User: The starting design is a 66-residue minibinder against a MaoC like domain-containing protein from Marinobacter, possibly just one domain of it.

Target: MTESSIPCEQAFILSQEDFDRFARLSGDHNPIHVDPEFSARTSFGRTVSHGMLLFSVVRSLLAQSWPRSVLKSQSLMFPAPAYAGDTLELVIEETGREGRTLTLTTTITRPDGETCLAGQCELQLSEEEV

Starting design: RIYEIPVDLDPENLEASLRRILRRAQGIKDGALARGDPNTEIRLVPDPDNPESFTAFFDFLASLLQ

A model of the two together, with the target as the first chain:
Amino acid sequence: MTESSIPCEQAFILSQEDFDRFARLSGDHNPIHVDPEFSARTSFGRTVSHGMLLFSVVRSLLAQSWPRSVLKSQSLMFPAPAYAGDTLELVIEETGREGRTLTLTTTITRPDGETCLAGQCELQLSEEEV
Amino acid sequence: RIYEIPVDLDPENLEASLRRILRRAQGIKDGALARGDPNTEIRLVPDPDNPESFTAFFDFLASLLQ
């Protein structure tokens, strides 16, 4: 059994106000994110989050967990949409470690178990964080 | 499909640079959503001419929900 650093978990909810604020920040005003009446007519039925807004939650938890670390690489997949008002679960797990470089998976799931963000990153830890 | 996005912030115009990177990433993700492609991958990569941009971009994202 490989000992790993403590996994981090966080439940969170994004609101339509959060989507609207991120649209203003990012410039992505696609109506699937910001127009509930438009979204009601799509196969989704509800507004869906910007992928990069979901990722900002991931980065916030990473920064809380390893505040002095340096991000060395980041990849992201968005297999399924995330909806306003749903309780989402973020789980960060260590999958590898070489010296002070930590490899992590970062996964956000919907209440129905579908994955709405699947990420992988490498963090270079400080001496204090080893 | 794998898409690489260089994180190339301009220190003299950080807000515009940041918005450009976010819109590029969102364009890829929104396109994948429209196609129903669950396997589209975005890789954020350092800009070799300004490697500090990589850290700055992610520090900004970490602060958004504060």
């Amino acid at each position: 059994m490989t000992e790993s650093s403590i996994p981090c978990e966080q439940a969170f909810i994004l609101s339509q106000e959060d989507f609207d604020r991120f649209a203003r920040l990012s410039g992505d005003h696609n109506p699937i994110h910001v127009d509930p009446e438009f979204s009601a007519r799509t196969s989704f039925g509800r507004t869906v989050s910007h992928g990069m807004l979901l990722f900002s939650v991931v980065r916030s938890l990473l920064a809380q967990s390893w505040p002095r670390s340096v991000l060395k690489s980041q990849s992201l997949m968005f297999p399924a949409p995330a909806y306003a008002g749903d309780t989402l679960e973020l789980v960060i797990e260590e999958t590898g470690r070489e010296g002070r470089t930590l490899t992590l998976t970062t996964t956000i799931t919907r209440p129905d178990g579908e994955t709405c963000l699947a990420g992988q990153c490498e963090l270079q830890l400080s001496e204090e964080e080893v | 499909r794998i898409y690489e996005i260089p994180v190339d912030l301009d220190p003299e115009n950080l807000e515009a640079s940041l918005r450009r990177i976010l819109r590029r990433a969102q364009g890829i993700k929104d396109g994948a959503l429209a196609r129903g492609d669950p396997n589209t991958e975005i890789r954020l990569v350092p800009d070799p001419d300004n490697p500090e941009s990589f850290t700055a971009f992610f520090d900004f994202l970490a602060s958004l929900l504060q």

How does the binder sit?

Advisor: All structures and binding effects here are model predictions, untested by experiment. The binder's first helix lies across target L25 to D28 and H50 to M52. Its second strand pairs with a target strand, with backbone hydrogen bonds from binder I42 and L44 to target L76 and Q74. Its second helix covers a largely hydrophobic patch around target F22, M52, F55 and L71, bordered by target R59.

User: Call the best design so far the parent sequence. What do R23->Q and Q26->K do in the first helix?

Advisor: Predicted affinity falls. Binder Q23 gains hydrogen bonds to the backbone of target S26 and G27. However, binder Q26 touches target D28 and H50 and bonds to the backbone of target G51, whereas lysine keeps only D28. Losing the amide's fit may be the cost, though the edits are not separated.

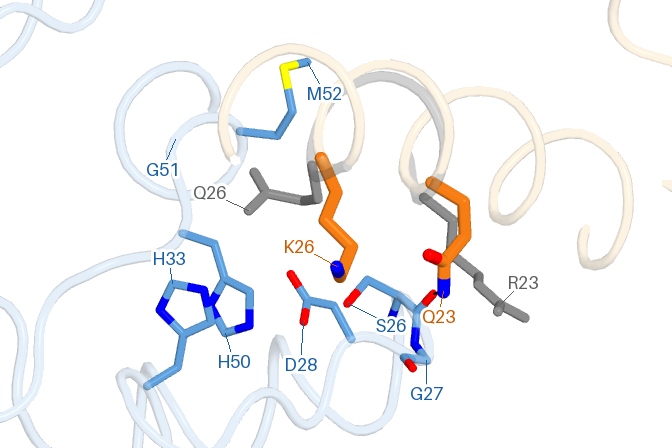
Q26->K and R23->Q near target S26, G27, D28, H50 and G51, with old side chains gray, new ones orange and target residues blue. In every panel, a dashed line is a polar contact in that particular model; the discussion ignores those that don't recur across predictions.

User: What about R19->H with D30->S, in the same helix?

Advisor: The pair is predicted to bind far worse. Binder R19 hydrogen-bonds to the backbone of target R24 and L25 and rests against target S26; the shorter histidine keeps only the L25 bond. Serine removes the like-charge pairing of binder D30 with target D28 but makes little contact itself. Any electrostatic relief seems to be outweighed.

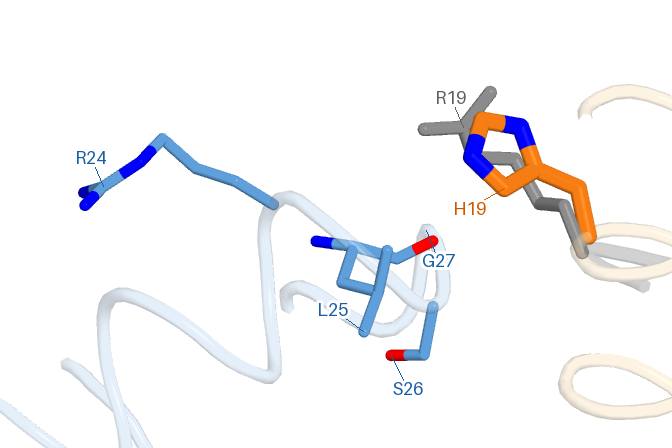
R19->H beside target R24, L25 and S26.

User: And A25->F, also in the first helix?

Advisor: Predicted affinity is about unchanged. Binder A25 touches only target M52, while phenylalanine also reaches target G51, L76 and F78. Elsewhere, binder D59 gains a salt bridge with target R59, and binder L65 loses target V57. The ring fits, but the extra contact brings no clear benefit, and alanine stays.

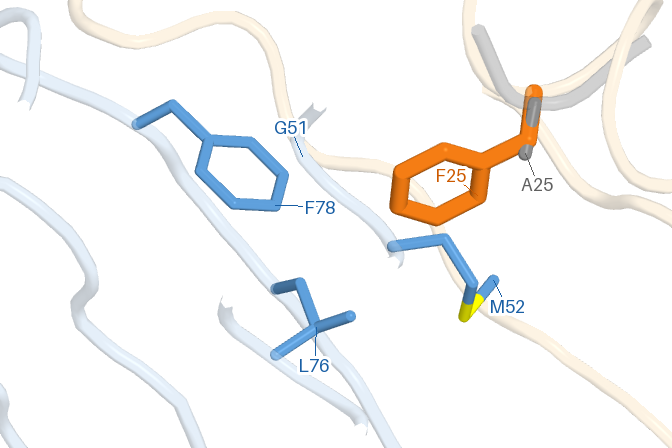
A25->F among target G51, M52, L76 and F78.

User: What happens with L44->Q in the pairing strand?

Advisor: It comes out far behind in the prediction, and the binder can no longer be placed reliably. Binder L44 bonds to target Q74 through its backbone, which glutamine could also do. The likelier problem is a polar amide beside a hydrophobic surface, where it would shed water without finding partners.

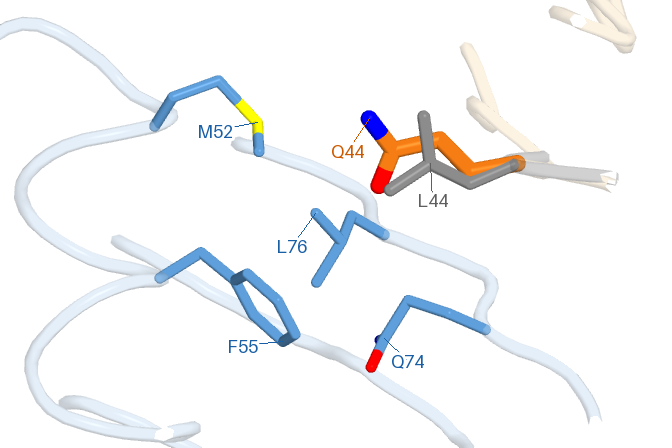
L44->Q near target M52, F55, Q74 and L76.

User: How does A25->W fare?

Advisor: Tryptophan is predicted to diminish binding sharply. The model settles on no dependable arrangement, so there are no new contacts to read. Since both alanine and phenylalanine fit against target M52, the double ring probably exceeds the available space.

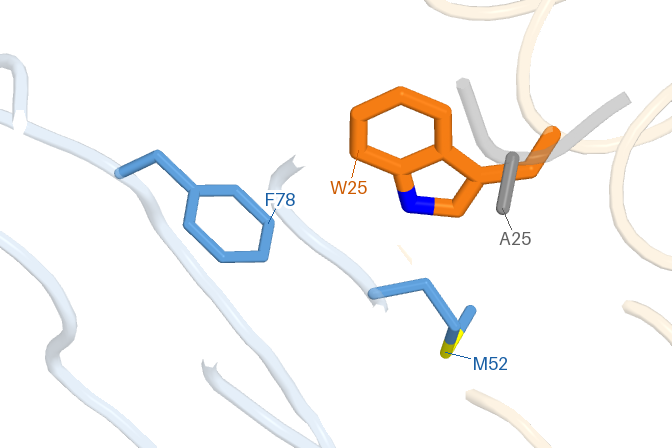
A25->W beside target M52 and F78.

User: What does D47->A do in the loop after the pairing strand?

Advisor: Predicted affinity rises, and the edit joins the parent sequence. Neither aspartate nor alanine consistently touches the target from here. Binder L33 picks up target A80 elsewhere, but the contacts do not really explain the gain. An effect on loop shape or overall charge is possible.

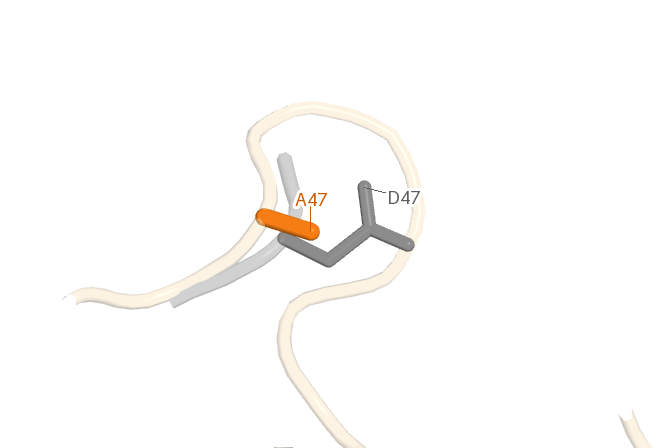
D47->A, with no target residue close enough to be drawn.

User: How about F54->L with A62->M in the second helix?

Advisor: They come out level in the prediction, so neither is kept. Binder position 54 holds on to target L71 while trading target K72 for S73. Binder position 62 moves from target R59 to S56 and S60. Both changes may be tolerated, or their effects may cancel.

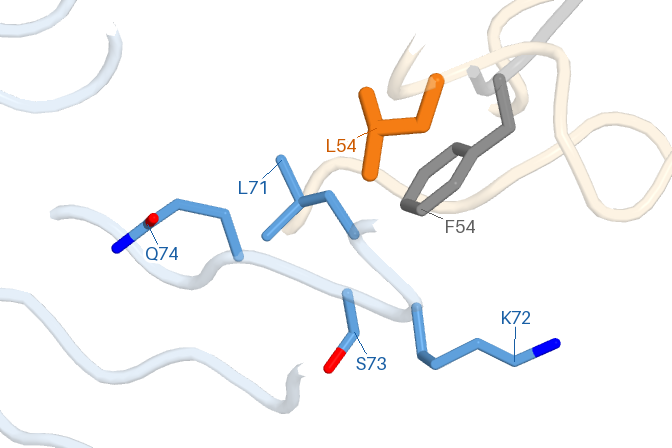
F54->L along target L71, K72 and S73.

User: What does R19->I do alone?

Advisor: It is predicted to bind worse. Isoleucine only grazes target L25 and S26 and cannot replace arginine's hydrogen bonds to the backbone of target R24 and L25. This suggests that the site favors a long donor able to reach the carbonyls at the end of that target helix.

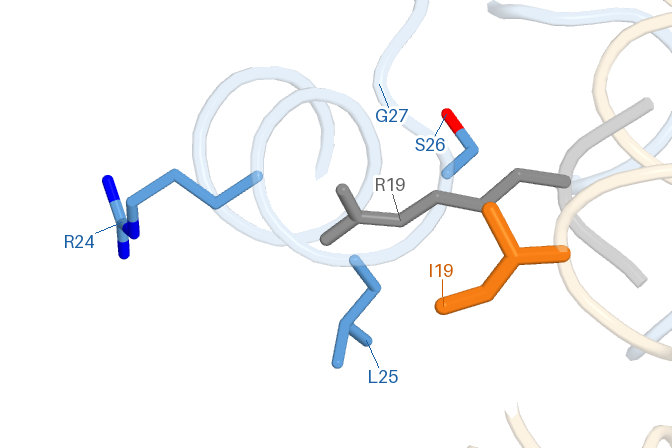
R19->I next to target R24, L25 and S26.

User: And F57->L with F60->Y in the second helix?

Advisor: Together they are predicted to diminish binding. Binder F57 lies against target M52 and binder F60 against target L25, and neither replacement maintains a contact. Leucine may be too short, and tyrosine's hydroxyl may shift the ring, but either edit could account for the loss.

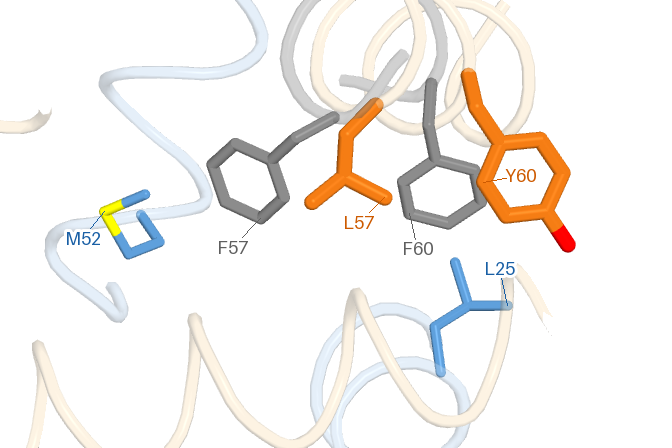
F57->L and F60->Y near target M52 and L25.

User: What comes of R19->Y with F58->E, one in each helix?

Advisor: Predicted affinity falls steeply. Tyrosine touches target L25 but gives up arginine's hydrogen bonds. Binder E58 forms a salt bridge with target R59 and bonds to the backbone of target L71, while losing the ring's contacts with target F55 and Q74. Placing a charge beside hydrophobic residues may be costly, although the loss of binder R19 could also explain much of the drop.

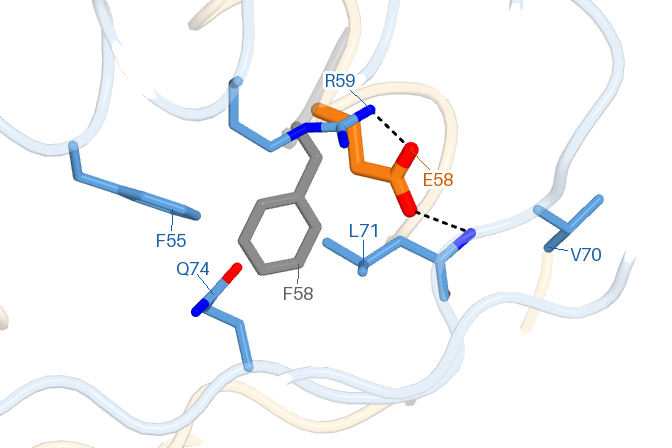
F58->E among target F55, R59, L71 and Q74.

User: What about L22->K in the first helix?

Advisor: The design is predicted to bind much worse, and its position on the target becomes uncertain. Binder L22 nestles against target F22, S26 and M52. Lysine would probably bury a positive charge in this mostly nonpolar spot.

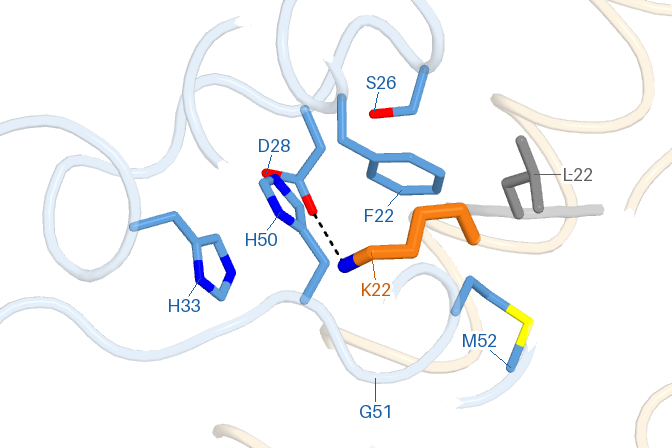
L22->K near target F22, S26 and M52.

User: How does F54->L do when paired with F58->A?

Advisor: This pair comes out ahead in the prediction, and both edits enter the parent sequence. Binder L54 again meets target L71 and S73. Binder A58 stays against target F55 and R59 but gives up target L71 and Q74. Elsewhere, binder D30 bonds to target H33, and binder L22 and L33 reach target L25 and I32, respectively. Removing bulk may let the binder settle better. The level result with A62->M hints that F58->A matters, but no trial isolates it.

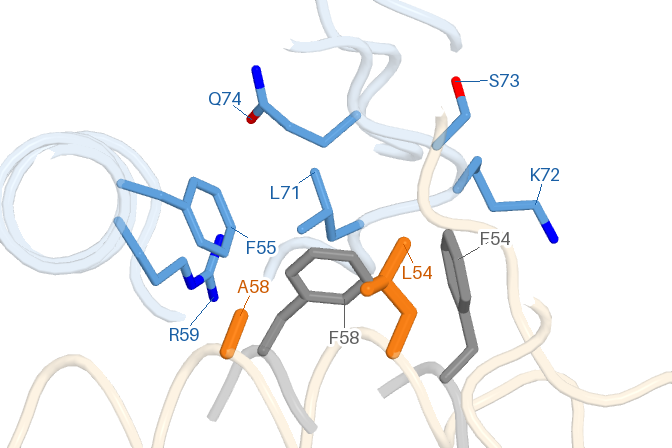
F58->A and F54->L beside target F55, R59, L71 and S73.

User: And L33->M, farther along the first helix?

Advisor: It is predicted to bind about as well as the parent sequence, which keeps leucine. Methionine retains target F44 but loses target I32, and binder Q26 loses hydrogen bonds to target D28 and M52. Either hydrophobic side chain appears adequate.

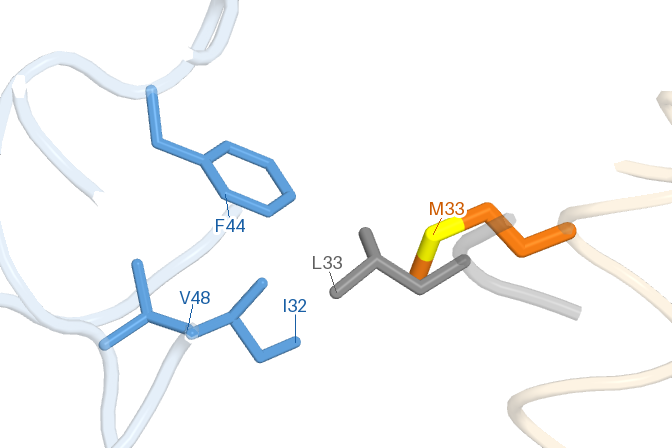
L33->M near target I32 and F44.

User: What do L22->S and K29->I do in that helix?

Advisor: Predicted affinity barely moves, and neither edit is carried forward. Serine only brushes target F22, S26 and M52, which leucine contacts more fully. Binder I29 adds target G51 and M52 to lysine's contact with target F78. That may compensate, or position 22 may simply accept a small neutral residue more readily than a charge.

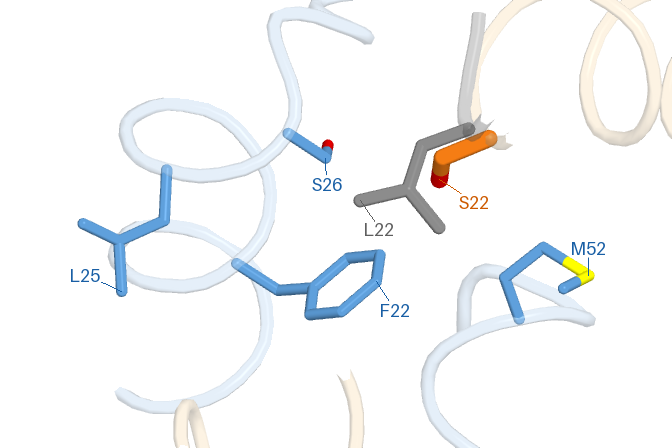
L22->S near target F22, L25, S26 and M52.

User: What happens with L44->F in the pairing strand?

Advisor: Phenylalanine is predicted to boost binding and becomes part of the parent sequence. The backbone bond to target Q74 persists. Where leucine's side chain meets target F55, the ring also reaches target M52, Q74 and L76. Together with the glutamine result, this suggests a hydrophobic pocket that rewards fuller filling. The gain comes even though binder R19 loses its bond to target R24.

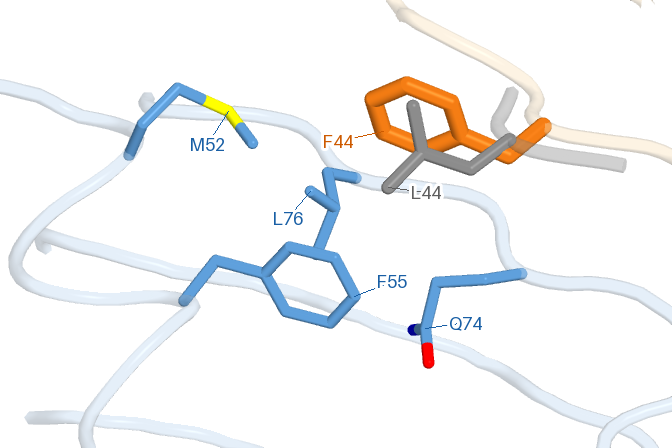
L44->F among target M52, F55, Q74 and L76.

User: How about E41->I on the same strand?

Advisor: The prediction puts it neither ahead nor behind, so glutamate remains. Binder E41 hydrogen-bonds to target S75 and lies against target M77; isoleucine keeps only M77. That hydrogen bond appears dispensable, perhaps because water competes for it.

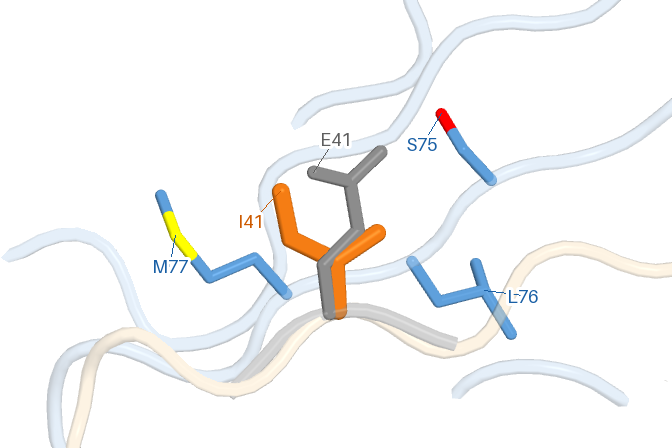
E41->I beside target S75 and M77.

User: And L22->W with A25->V in the first helix?

Advisor: They come out far behind in the prediction. Binder W22 keeps target S26 but loses target M52, while binder V25 touches M52 as alanine does. The neighboring binder Q26 loses its bond to target S26 and its contact with M52. Crowding is plausible, from either tryptophan's bulk or valine's branching, and valine also suits helices less well.

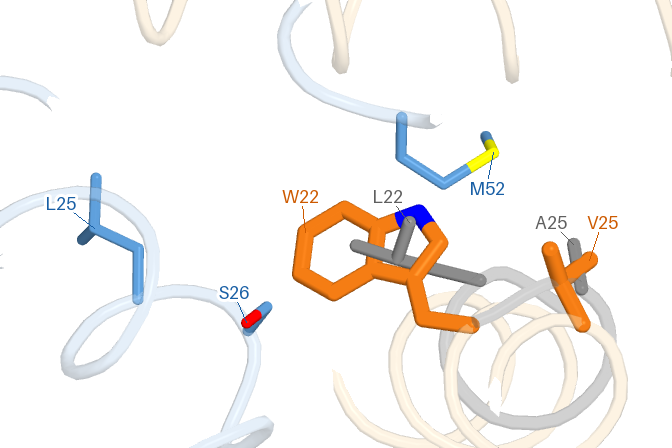
L22->W and A25->V near target L25, S26 and M52.

User: Which design is best overall?

Advisor: It is the one carrying L44->F, D47->A, F54->L and F58->A. It is predicted to bind far better than the starting design, with a confidently modelled interface.

Final design: RIYEIPVDLDPENLEASLRRILRRAQGIKDGALARGDPNTEIRFVPAPDNPESLTAFADFLASLLQ

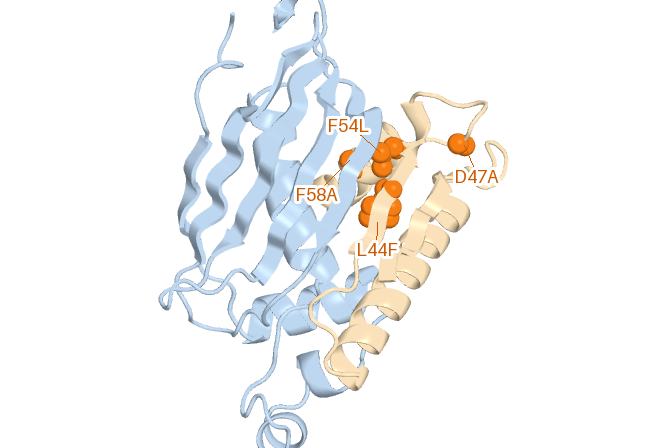
The final complex, with the target pale blue, the binder pale orange and side chains that differ from the start as orange spheres.

User: What does this target want from a binder?

Advisor: The predictions favor a strand paired with target Q74 and L76, with helices covering the hydrophobic surface around target M52 and F55. Binder position 44 is the clearest anchor, with phenylalanine preferred to leucine and glutamine strongly disfavored. Binder L61, L64 and L65 extend that surface, though no trial varies them.

At the polar edge, the predictions favor binder R19, which donates to the target backbone. They also support keeping binder Q26, F57 and F60, although those are changed only in pairs. Leucine at binder position 54 with alanine at 58 is preferred to the original rings, and alanine is favored at 47 for unclear reasons. Binder positions 33 and 41 allow some latitude.

Near target M52, leucine suits binder position 22, and alanine or phenylalanine suits 25. Avoid lysine at 22 and tryptophan at 25, and be wary of tryptophan at 22 and glutamate at 58. Added contacts, even a salt bridge, do not guarantee better predicted binding; the size and polarity of each side chain have to suit its site.